Shaping a nanobody against Aquincola acylphosphatase

The starting design is a nanobody that sits across a helix, neighbouring strands and an N-terminal loop of an acylphosphatase from Aquincola. Every structure and outcome here comes from computation, and none from measurement.

Target: MMMNLAAPVRPTPVLDDPPEHWCARVRGHLHGTGYCDACVQTARRIGLAGWARNRKDGSVEVALHGSVAQLLEMRRWLADGPALAEVRSIEWRQVSCTASTSSRFERRLMV

Starting nanobody: QVQLQESGGGLEQPGGSLRLSCATSGVTDDIELTGWYRQAPGKQRELVATFFSDGDTIYADFVEGRFTISRDNAKNTVYLQMNGLRPEDTAVYYCHAVGRSRRSGLYLVYWGQGTQVTVSS

Predicted structure:
């Protein structure tokens, strides 16, 4: 919350929150549903850097870099995905990261 | 309106253990994650571990299985059990929480004051 009409006590500003790099492996019925492309479009809309790609085992791998607020919003979206997708599980990991110099979010080739 | 109070820091020897506590008070229903960062002198603050409200966890790679984050819901307290301590673990450890306001939908970030962990040789 950062509109400030009344409260005398305020949380620490979002500006002090260090950016993070979270990786996710999403499993379920995803291929053929548009999940990976929708993931890229959503991450771009939120303003995250990183990438997404399909894996040959049917999962989607996602690397996300941004503020914790952006990451939490993306985490909420990843659990649902587009209408045809069925997300069964998501494994989350933090990678010790030197932040990528790229500010973009890209789709990578399947591996 | 949310306050975080750390405790449990101190001086330990290499290989020793400490348990850090982060007690959360105030309006806690909107907290989506609670976690620990650390900052050594001259370094940037870095993530150690995160506990999501749904029970998922994330650990920094340097933890290497030595630390465990957990939550006692009855006490609104998140713990960091630190085993196998090394001199490079010496830092101020900060509790960190992020919640989402139900009224505005905006995310709010909270930090504790920090607790010193020192690992001597």
């Amino acid at each position: 919350m950062m509109m400030n009409l009344a409260a005398p006590v305020r949380p620490t500003p979002v500006l002090d929150d260090p950016p993070e790099h979270w990786c996710a492996r999403v499993r379920g019925h995803l291929h053929g549903t548009g999940y990976c492309d929708a993931c890229v479009q959503t991450a771009r809309r939120i303003g995250l850097a990183g990438w997404a790609r399909n894996r040959k085992d049917g999962s989607v791998e996602v690397a996300l870099h941004g503020s914790v607020a952006q990451l939490l919003e993306m985490r909420r979206w990843l659990a649902d995905g587009p209408a045809l997708a069925e997300v069964r599980s998501i494994e989350w990991r933090q990678v010790s990261c030197t932040a990528s110099t790229s500010s973009r979010f890209e789709r990578r080739l399947m591996v | 309106q949310v306050q975080l109070q750390e405790s449990g820091g101190g001086l330990e020897q290499p290989g020793g253990s400490l348990r850090l506590s982060c007690a959360t008070s105030g309006v806690t229903d909107d907290i989506e994650l609670t976690g620990w960062y650390r900052q050594a002198p001259g370094k940037q603050r870095e993530l150690v571990a995160t506990f999501f409200s749904d029970g998922d966890t994330i650990y920094a790679d340097f933890v290497e299985g030595r630390f465990t984050i957990s939550r006692d819901n009855a006490k609104n307290t998140v713990y960091l059990q630190m085993n196998g301590l090394r001199p490079e673990d010496t830092a101020v450890y900060y509790c960190h929480a992020v919640g989402r306001s139900r009224r505005s939908g905006l995310y709010l970030v909270y930090w504790g004051q920090g607790t010193q962990v020192t690992v001597s040789s």

Numbering runs sequentially along each chain, without an antibody scheme. The nanobody's L33, F52 and I58 gather around target W22, with L33 and F52 also reaching target L72. Its E32 forms a salt bridge with target R76, while its D54 and D56 pair with target R75. CDR3 lies against the target's helix and loop, and framework Y37 hydrogen-bonds to target E20. This is our first working design, and all replacements are made in the nanobody.

Problem. V109 in CDR3 rests against target D17. Give a verdict on V109S: is predicted binding tighter, looser or the same?

Solution. Tighter. Serine hydrogen-bonds to target D17, and a small hydroxyl probably suits that carboxylate better than valine's methyl groups do. V109S enters the working design.

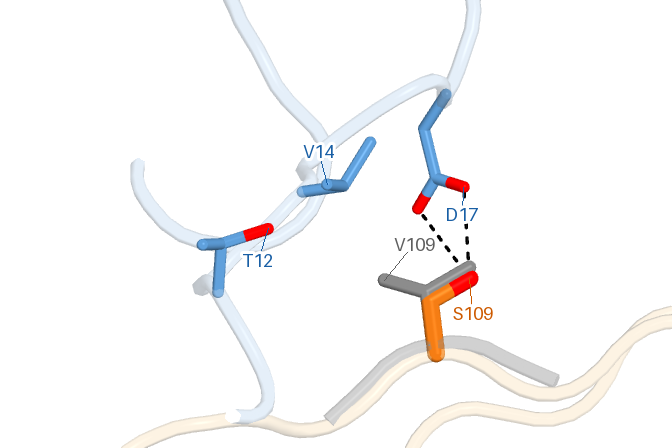
V109S beside target T12, V14 and D17, with the old side chain gray, the new one orange and target residues blue. Only one of the repeated predictions is pictured each time, with dashes for its possible hydrogen bonds; the text goes by what most predictions agree on, which may be fewer bonds.

Problem. T57 in CDR2 only grazes target W92. Would swapping the working design for the T57L variant improve predicted binding?

Solution. No, it is a lateral change. Leucine also just brushes target W92, which suggests that this side chain contributes little. We keep threonine.

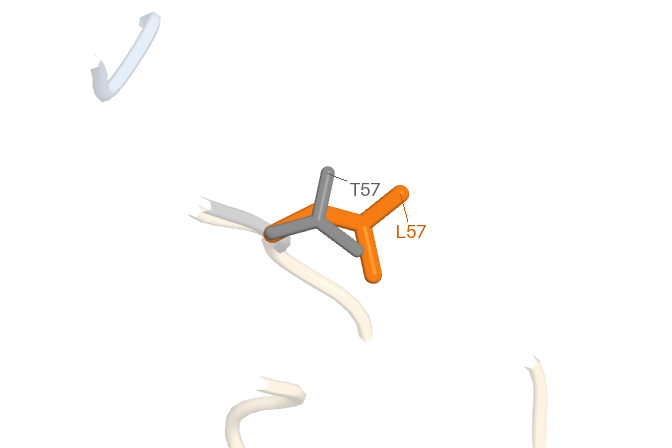
T57L, with no target residue near enough to draw.

Problem. L33 in CDR1 packs against target W22 and L72, and D56 in CDR2 pairs with target R75. Up, down or flat: computed binding after L33D/D56E?

Solution. Far down. The variant cannot be placed reliably on the target and is set aside. A charge in a hydrophobic patch is a plausible cause, but the two replacements cannot be judged separately.

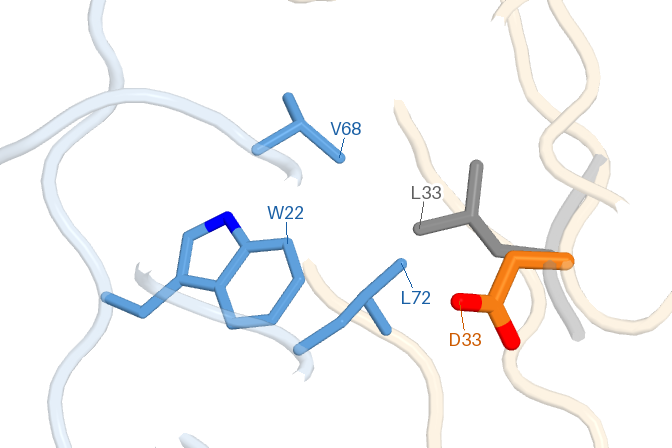
L33D, overlaid on the earlier pose, with target W22, V68 and L72.

Problem. F52 in CDR2 lies against target W22 and R75. Can you tell me whether predicted binding gets worse or better with F52R?

Solution. Much worse, most likely. No dependable pose emerges. Arginine removes an aromatic ring and brings positive charge toward target R75, and both may hurt. F52 stays.

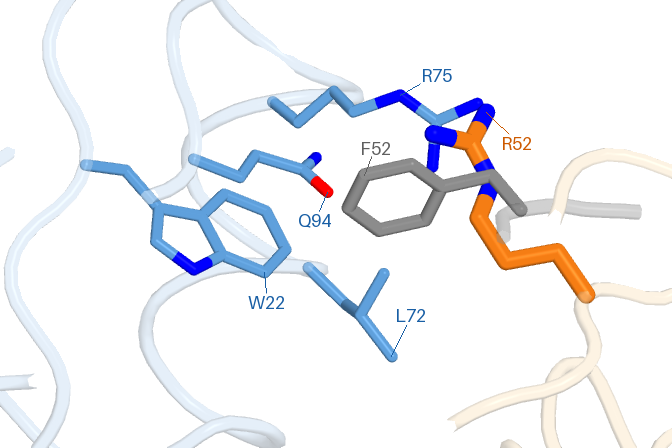
F52R with target W22, L72, R75 and Q94.

Problem. D56 forms a salt bridge with target R75, while T57 skims target W92. Determine whether modelled binding rises after D56V/T57L.

Solution. No, it falls. V56 packs against target W92 in place of the salt bridge, and L57 finds no lasting contact. Since T57L alone makes little difference, the lost charge pair is the likelier cause. Neither replacement is kept.

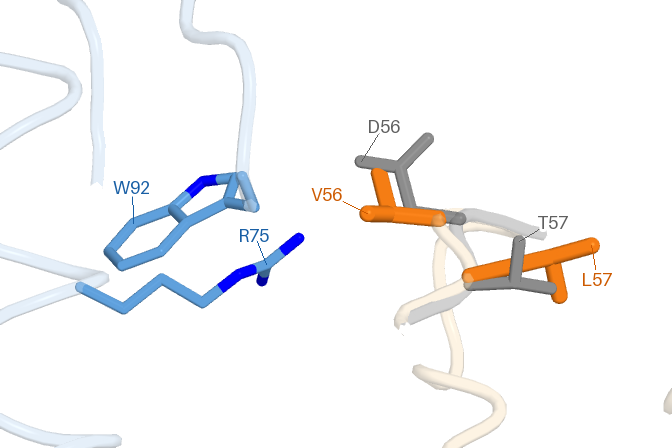
D56V/T57L with target R75 and W92.

Problem. S109 hydrogen-bonds to target D17. What is your verdict on S109N: tighter, looser or the same predicted binding?

Solution. Looser. Asparagine still bonds to target D17 and touches target V14, and backbone bonds form to target T12 and V14. However, the nanobody's L33 leaves target L72, and its H96 and W111 lose their bonds to target D17. The larger side chain may fit less comfortably, so serine stays.

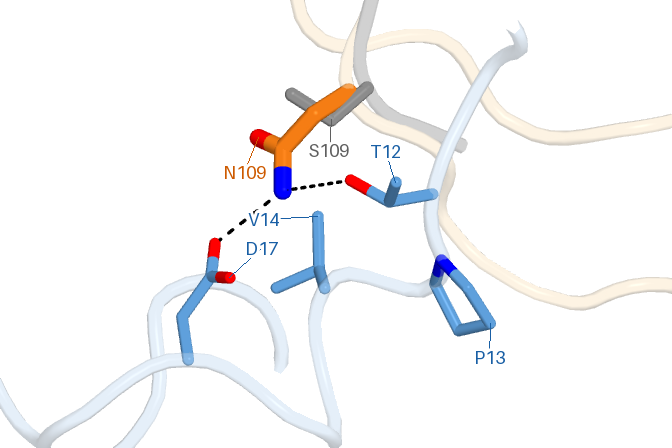
S109N with target T12, P13, V14 and D17.

Problem. The ring of F52 meets target W22 and R75. Would moving to the F52Q variant improve expected binding?

Solution. No, it is a setback. Glutamine holds on to target R75 but loses target W22, and the nanobody's W111 stops packing against target D17. A flexible amide seems a poor substitute for a ring beside tryptophan. We keep phenylalanine.

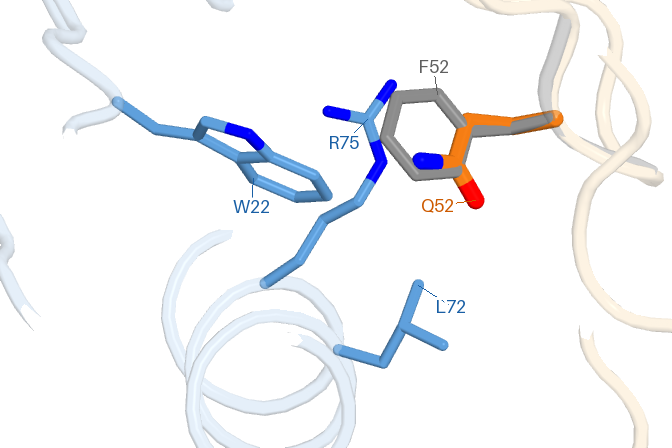
F52Q with target W22, L72 and R75.

Problem. Y107 in CDR3 leans on target A69 and L72. Is predicted binding up, down or flat after Y107E?

Solution. Flat. Glutamate forms a salt bridge with target R76, touches target V14 and A69, and makes a backbone bond with that valine. These gains may be offset by its lost contact with target L72 and by the nanobody's V98 leaving target V68. Tyrosine remains.

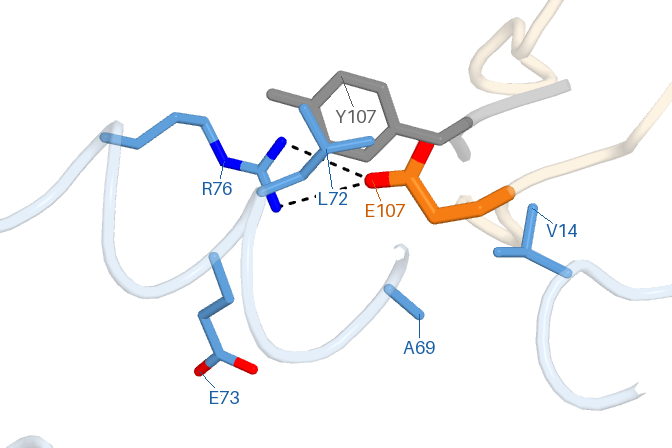
Y107E with target V14, A69, L72, E73 and R76.

Problem. D54 in CDR2 makes a salt bridge with target R75. Can you tell me, please, whether computed binding gets worse or better with D54N?

Solution. Most likely neither. Asparagine hydrogen-bonds to the same arginine. A neutral partner appears sufficient here, perhaps because the nanobody's D56 still supplies a charge. The working design keeps D54.

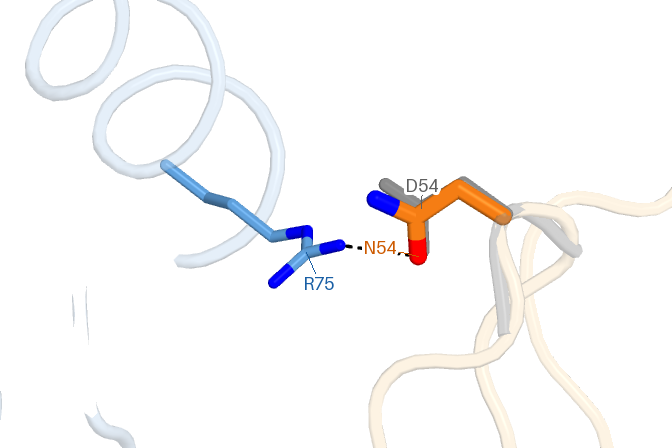
D54N with target R75.

Problem. Y107 covers A69 and L72 on the target's helix. Determine whether predicted binding rises after Y107T.

Solution. No, it stays flat. Threonine settles against target V14 and A69. With glutamate also tolerated, the ring looks dispensable, though removing it gains nothing and Y107 stays.

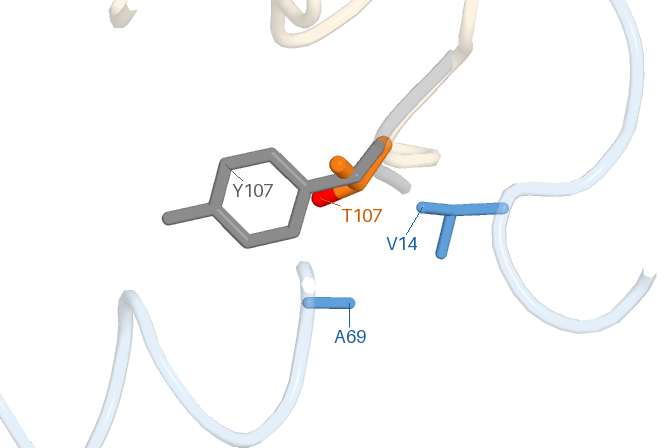
Y107T with target V14 and A69.

Problem. The hydroxyl of S109 sits by target D17, with a hydrogen bond joining the two residues. Give a verdict on S109K: tighter, looser or the same in the prediction?

Solution. Looser. Lysine forms salt bridges with target D17 and E20, and backbone bonds appear to target T12 and V14, but the nanobody's H96 and W111 lose hold of target D17. Complementary charge apparently does not repay the cost of fitting a long side chain here. We keep serine.

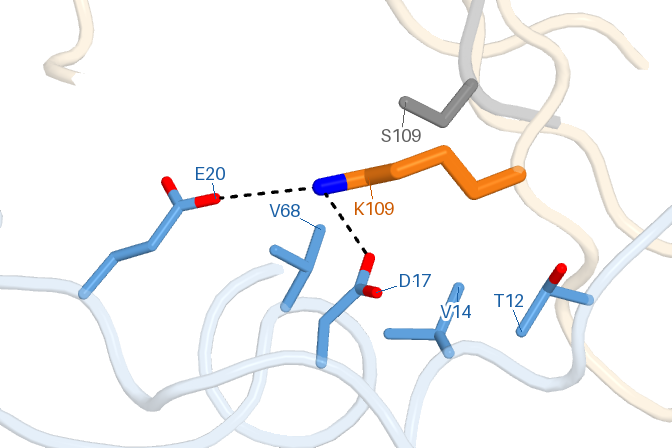
S109K with target T12, V14, D17, E20 and V68.

Problem. H96 in CDR3 hydrogen-bonds to target D17. Would adopting H96M improve modelled binding?

Solution. No, it is a sideways step. Methionine has no stable target contact, and the nanobody's W111 also leaves target D17. New bonds from its Y107 and S109 to the backbone of target V14 and T12 may compensate. H96 stays, but losing these D17 contacts is probably not enough to explain the setbacks at position 109.

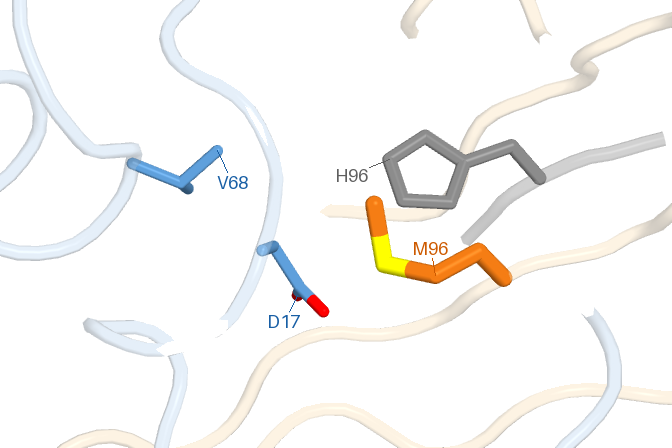
H96M with target D17 and V68.

Problem. S109 has target D17 as its hydrogen-bond partner. Up, down or flat: expected binding after S109H?

Solution. Down. Histidine keeps that bond and touches target V68, but the pose shifts and the nanobody's H96 and W111 part from target D17. As with asparagine and lysine, size is the likely difficulty. Serine remains.

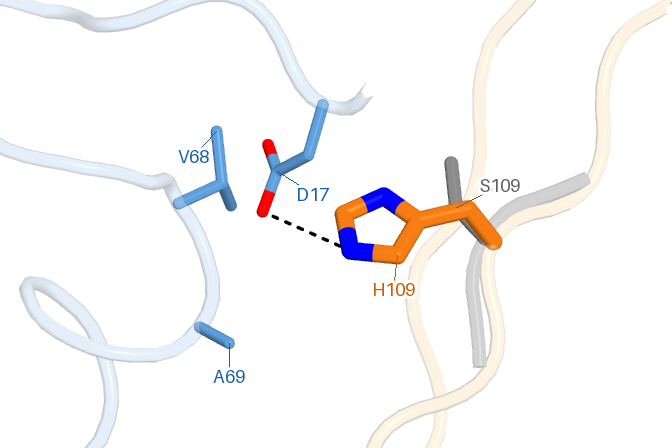
S109H with target D17, V68 and A69.

Problem. E32 in CDR1 pairs with target R76, and F52 presses on target W22 and R75. Does predicted binding get worse or better with E32L/F52Y?

Solution. Much worse, most likely. The variant has no trustworthy pose and is dropped. Leucine cannot make the salt bridge, and tyrosine's hydroxyl may crowd a snug site, so either or both could be responsible.

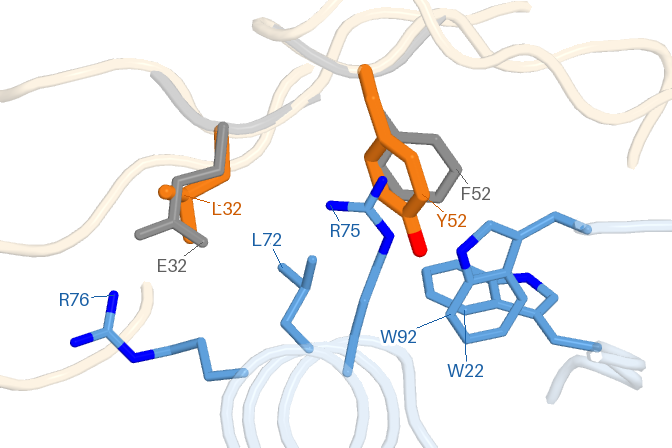
E32L/F52Y, overlaid on the earlier pose, with target W22, L72, R75, R76 and W92.

Problem. I58 in CDR2 sits on the target's strands at W22, W92 and Q94. Determine whether computed binding rises after I58L.

Solution. Yes, it rises. Leucine keeps those contacts and reaches target R93, which also gains a salt bridge from the nanobody's D61. The nanobody's Y107 adds a backbone bond with target V14, while its H96 and W111 release target D17. Branching farther from the backbone may let the side chain seat better. I58L joins the working design.

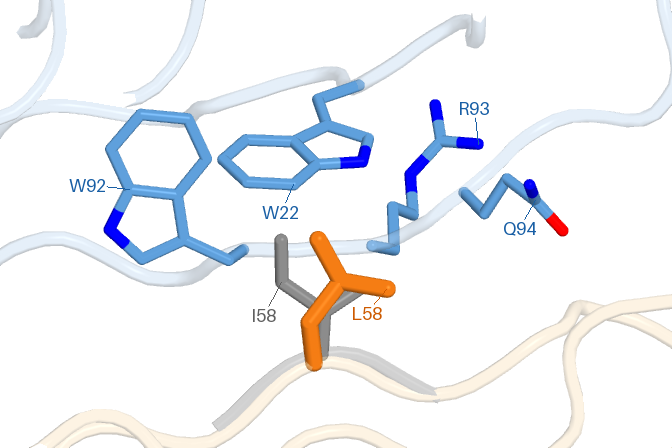
I58L with target W22, W92, R93 and Q94.

Problem. D30 in CDR1 has no persistent target contact, and L108 in CDR3 touches target P11. Your verdict on D30I/L108Y: tighter, looser or the same predicted binding?

Solution. Tighter. Y108 spreads across target P11, T12 and P13, while I30 still has no regular partner. The nanobody's Q1, V2 and Q3 also engage target P8, V9 and A6, respectively. Aromatic rings often pack well against proline, which offers a possible reason, but neither replacement is tested alone. Both are carried forward.

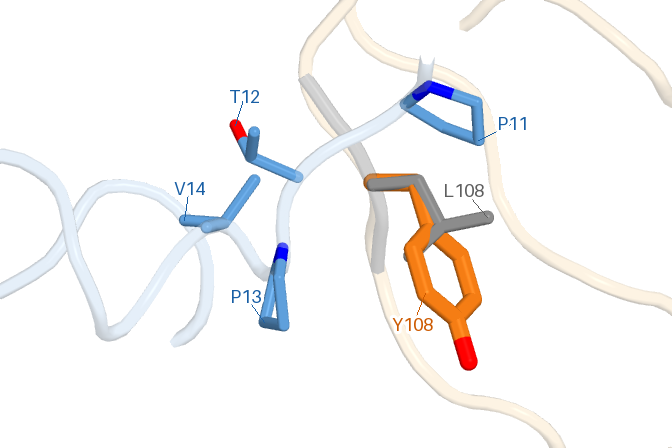
L108Y with target P11, T12, P13 and V14.

Problem. L58 nestles among target W22, W92, R93 and Q94. Would exchanging the working design for the L58R variant improve predicted binding?

Solution. No, it is a large setback. Arginine pairs with target E20 but keeps only W22 of those four neighbours. The nanobody also loses its E32 bridge to target R76 and contacts with target P8 and A6. One new salt bridge seems unable to replace the hydrophobic fit, so leucine stays.

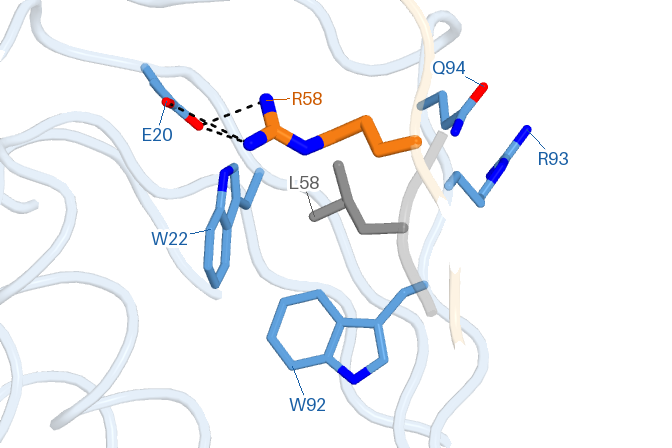
L58R with target E20, W22, W92, R93 and Q94.

Problem. D54 pairs with target R75, and L58 contacts target W22, W92, R93 and Q94. Up, down or flat: modelled binding after D54G/L58F?

Solution. Far down. Glycine loses target R75, and phenylalanine misses target W92. The nanobody's W111 regains target D17, but its E32, F52 and Y59 lose links to target R76, L72 and Q94, respectively. The missing polar group, the bulkier ring or both may unseat the interface. Neither replacement is kept.

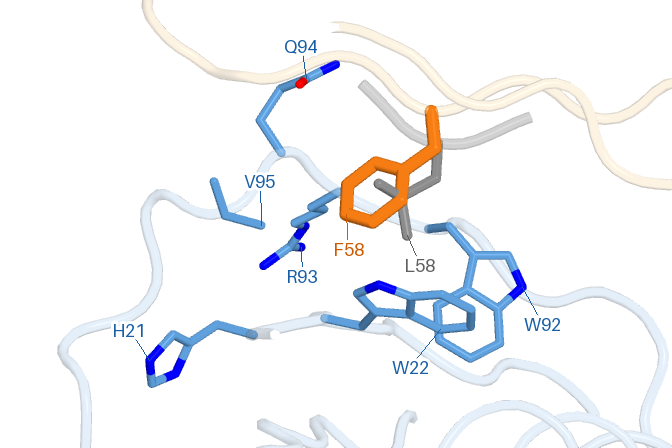
L58F with target H21, W22, W92, R93, Q94 and V95.

The best design overall is D30I/I58L/L108Y/V109S. It is predicted to bind far better than the start, and its interface is modelled with confidence.

Final nanobody: QVQLQESGGGLEQPGGSLRLSCATSGVTDIIELTGWYRQAPGKQRELVATFFSDGDTLYADFVEGRFTISRDNAKNTVYLQMNGLRPEDTAVYYCHAVGRSRRSGLYYSYWGQGTQVTVSS

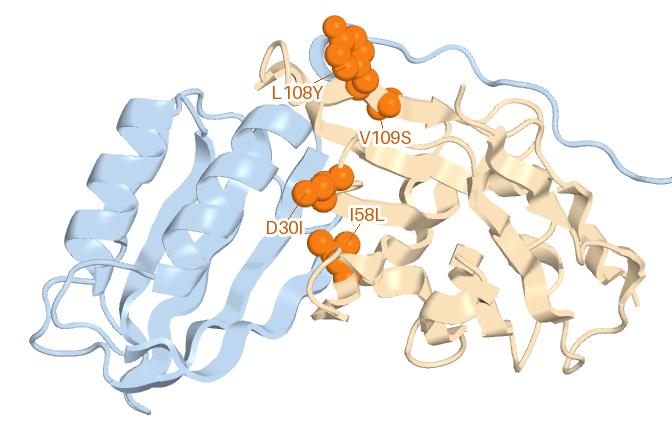
The whole final complex, with the target pale blue, the nanobody pale orange and the side chains that differ from the start as orange spheres.

What, then, does this target want? The predictions favor a hydrophobic core of nanobody L33, F52 and L58 over target W22, L72 and W92. Beside it they favor acidic partners for target R75 and R76, supplied by the nanobody's E32, D54 and D56, although an amide serves at 54. Along the target's loop they favor a small polar serine at nanobody position 109 and, with the caveat that it arrives alongside D30I, a tyrosine at 108 against the prolines. Nanobody positions 57, 96 and 107 tolerate the single replacements tried.

The predictions argue against charged or strongly polar side chains in the core, against stripping the target's arginines of their partners, and against larger residues at nanobody position 109, even when these add hydrogen bonds or salt bridges.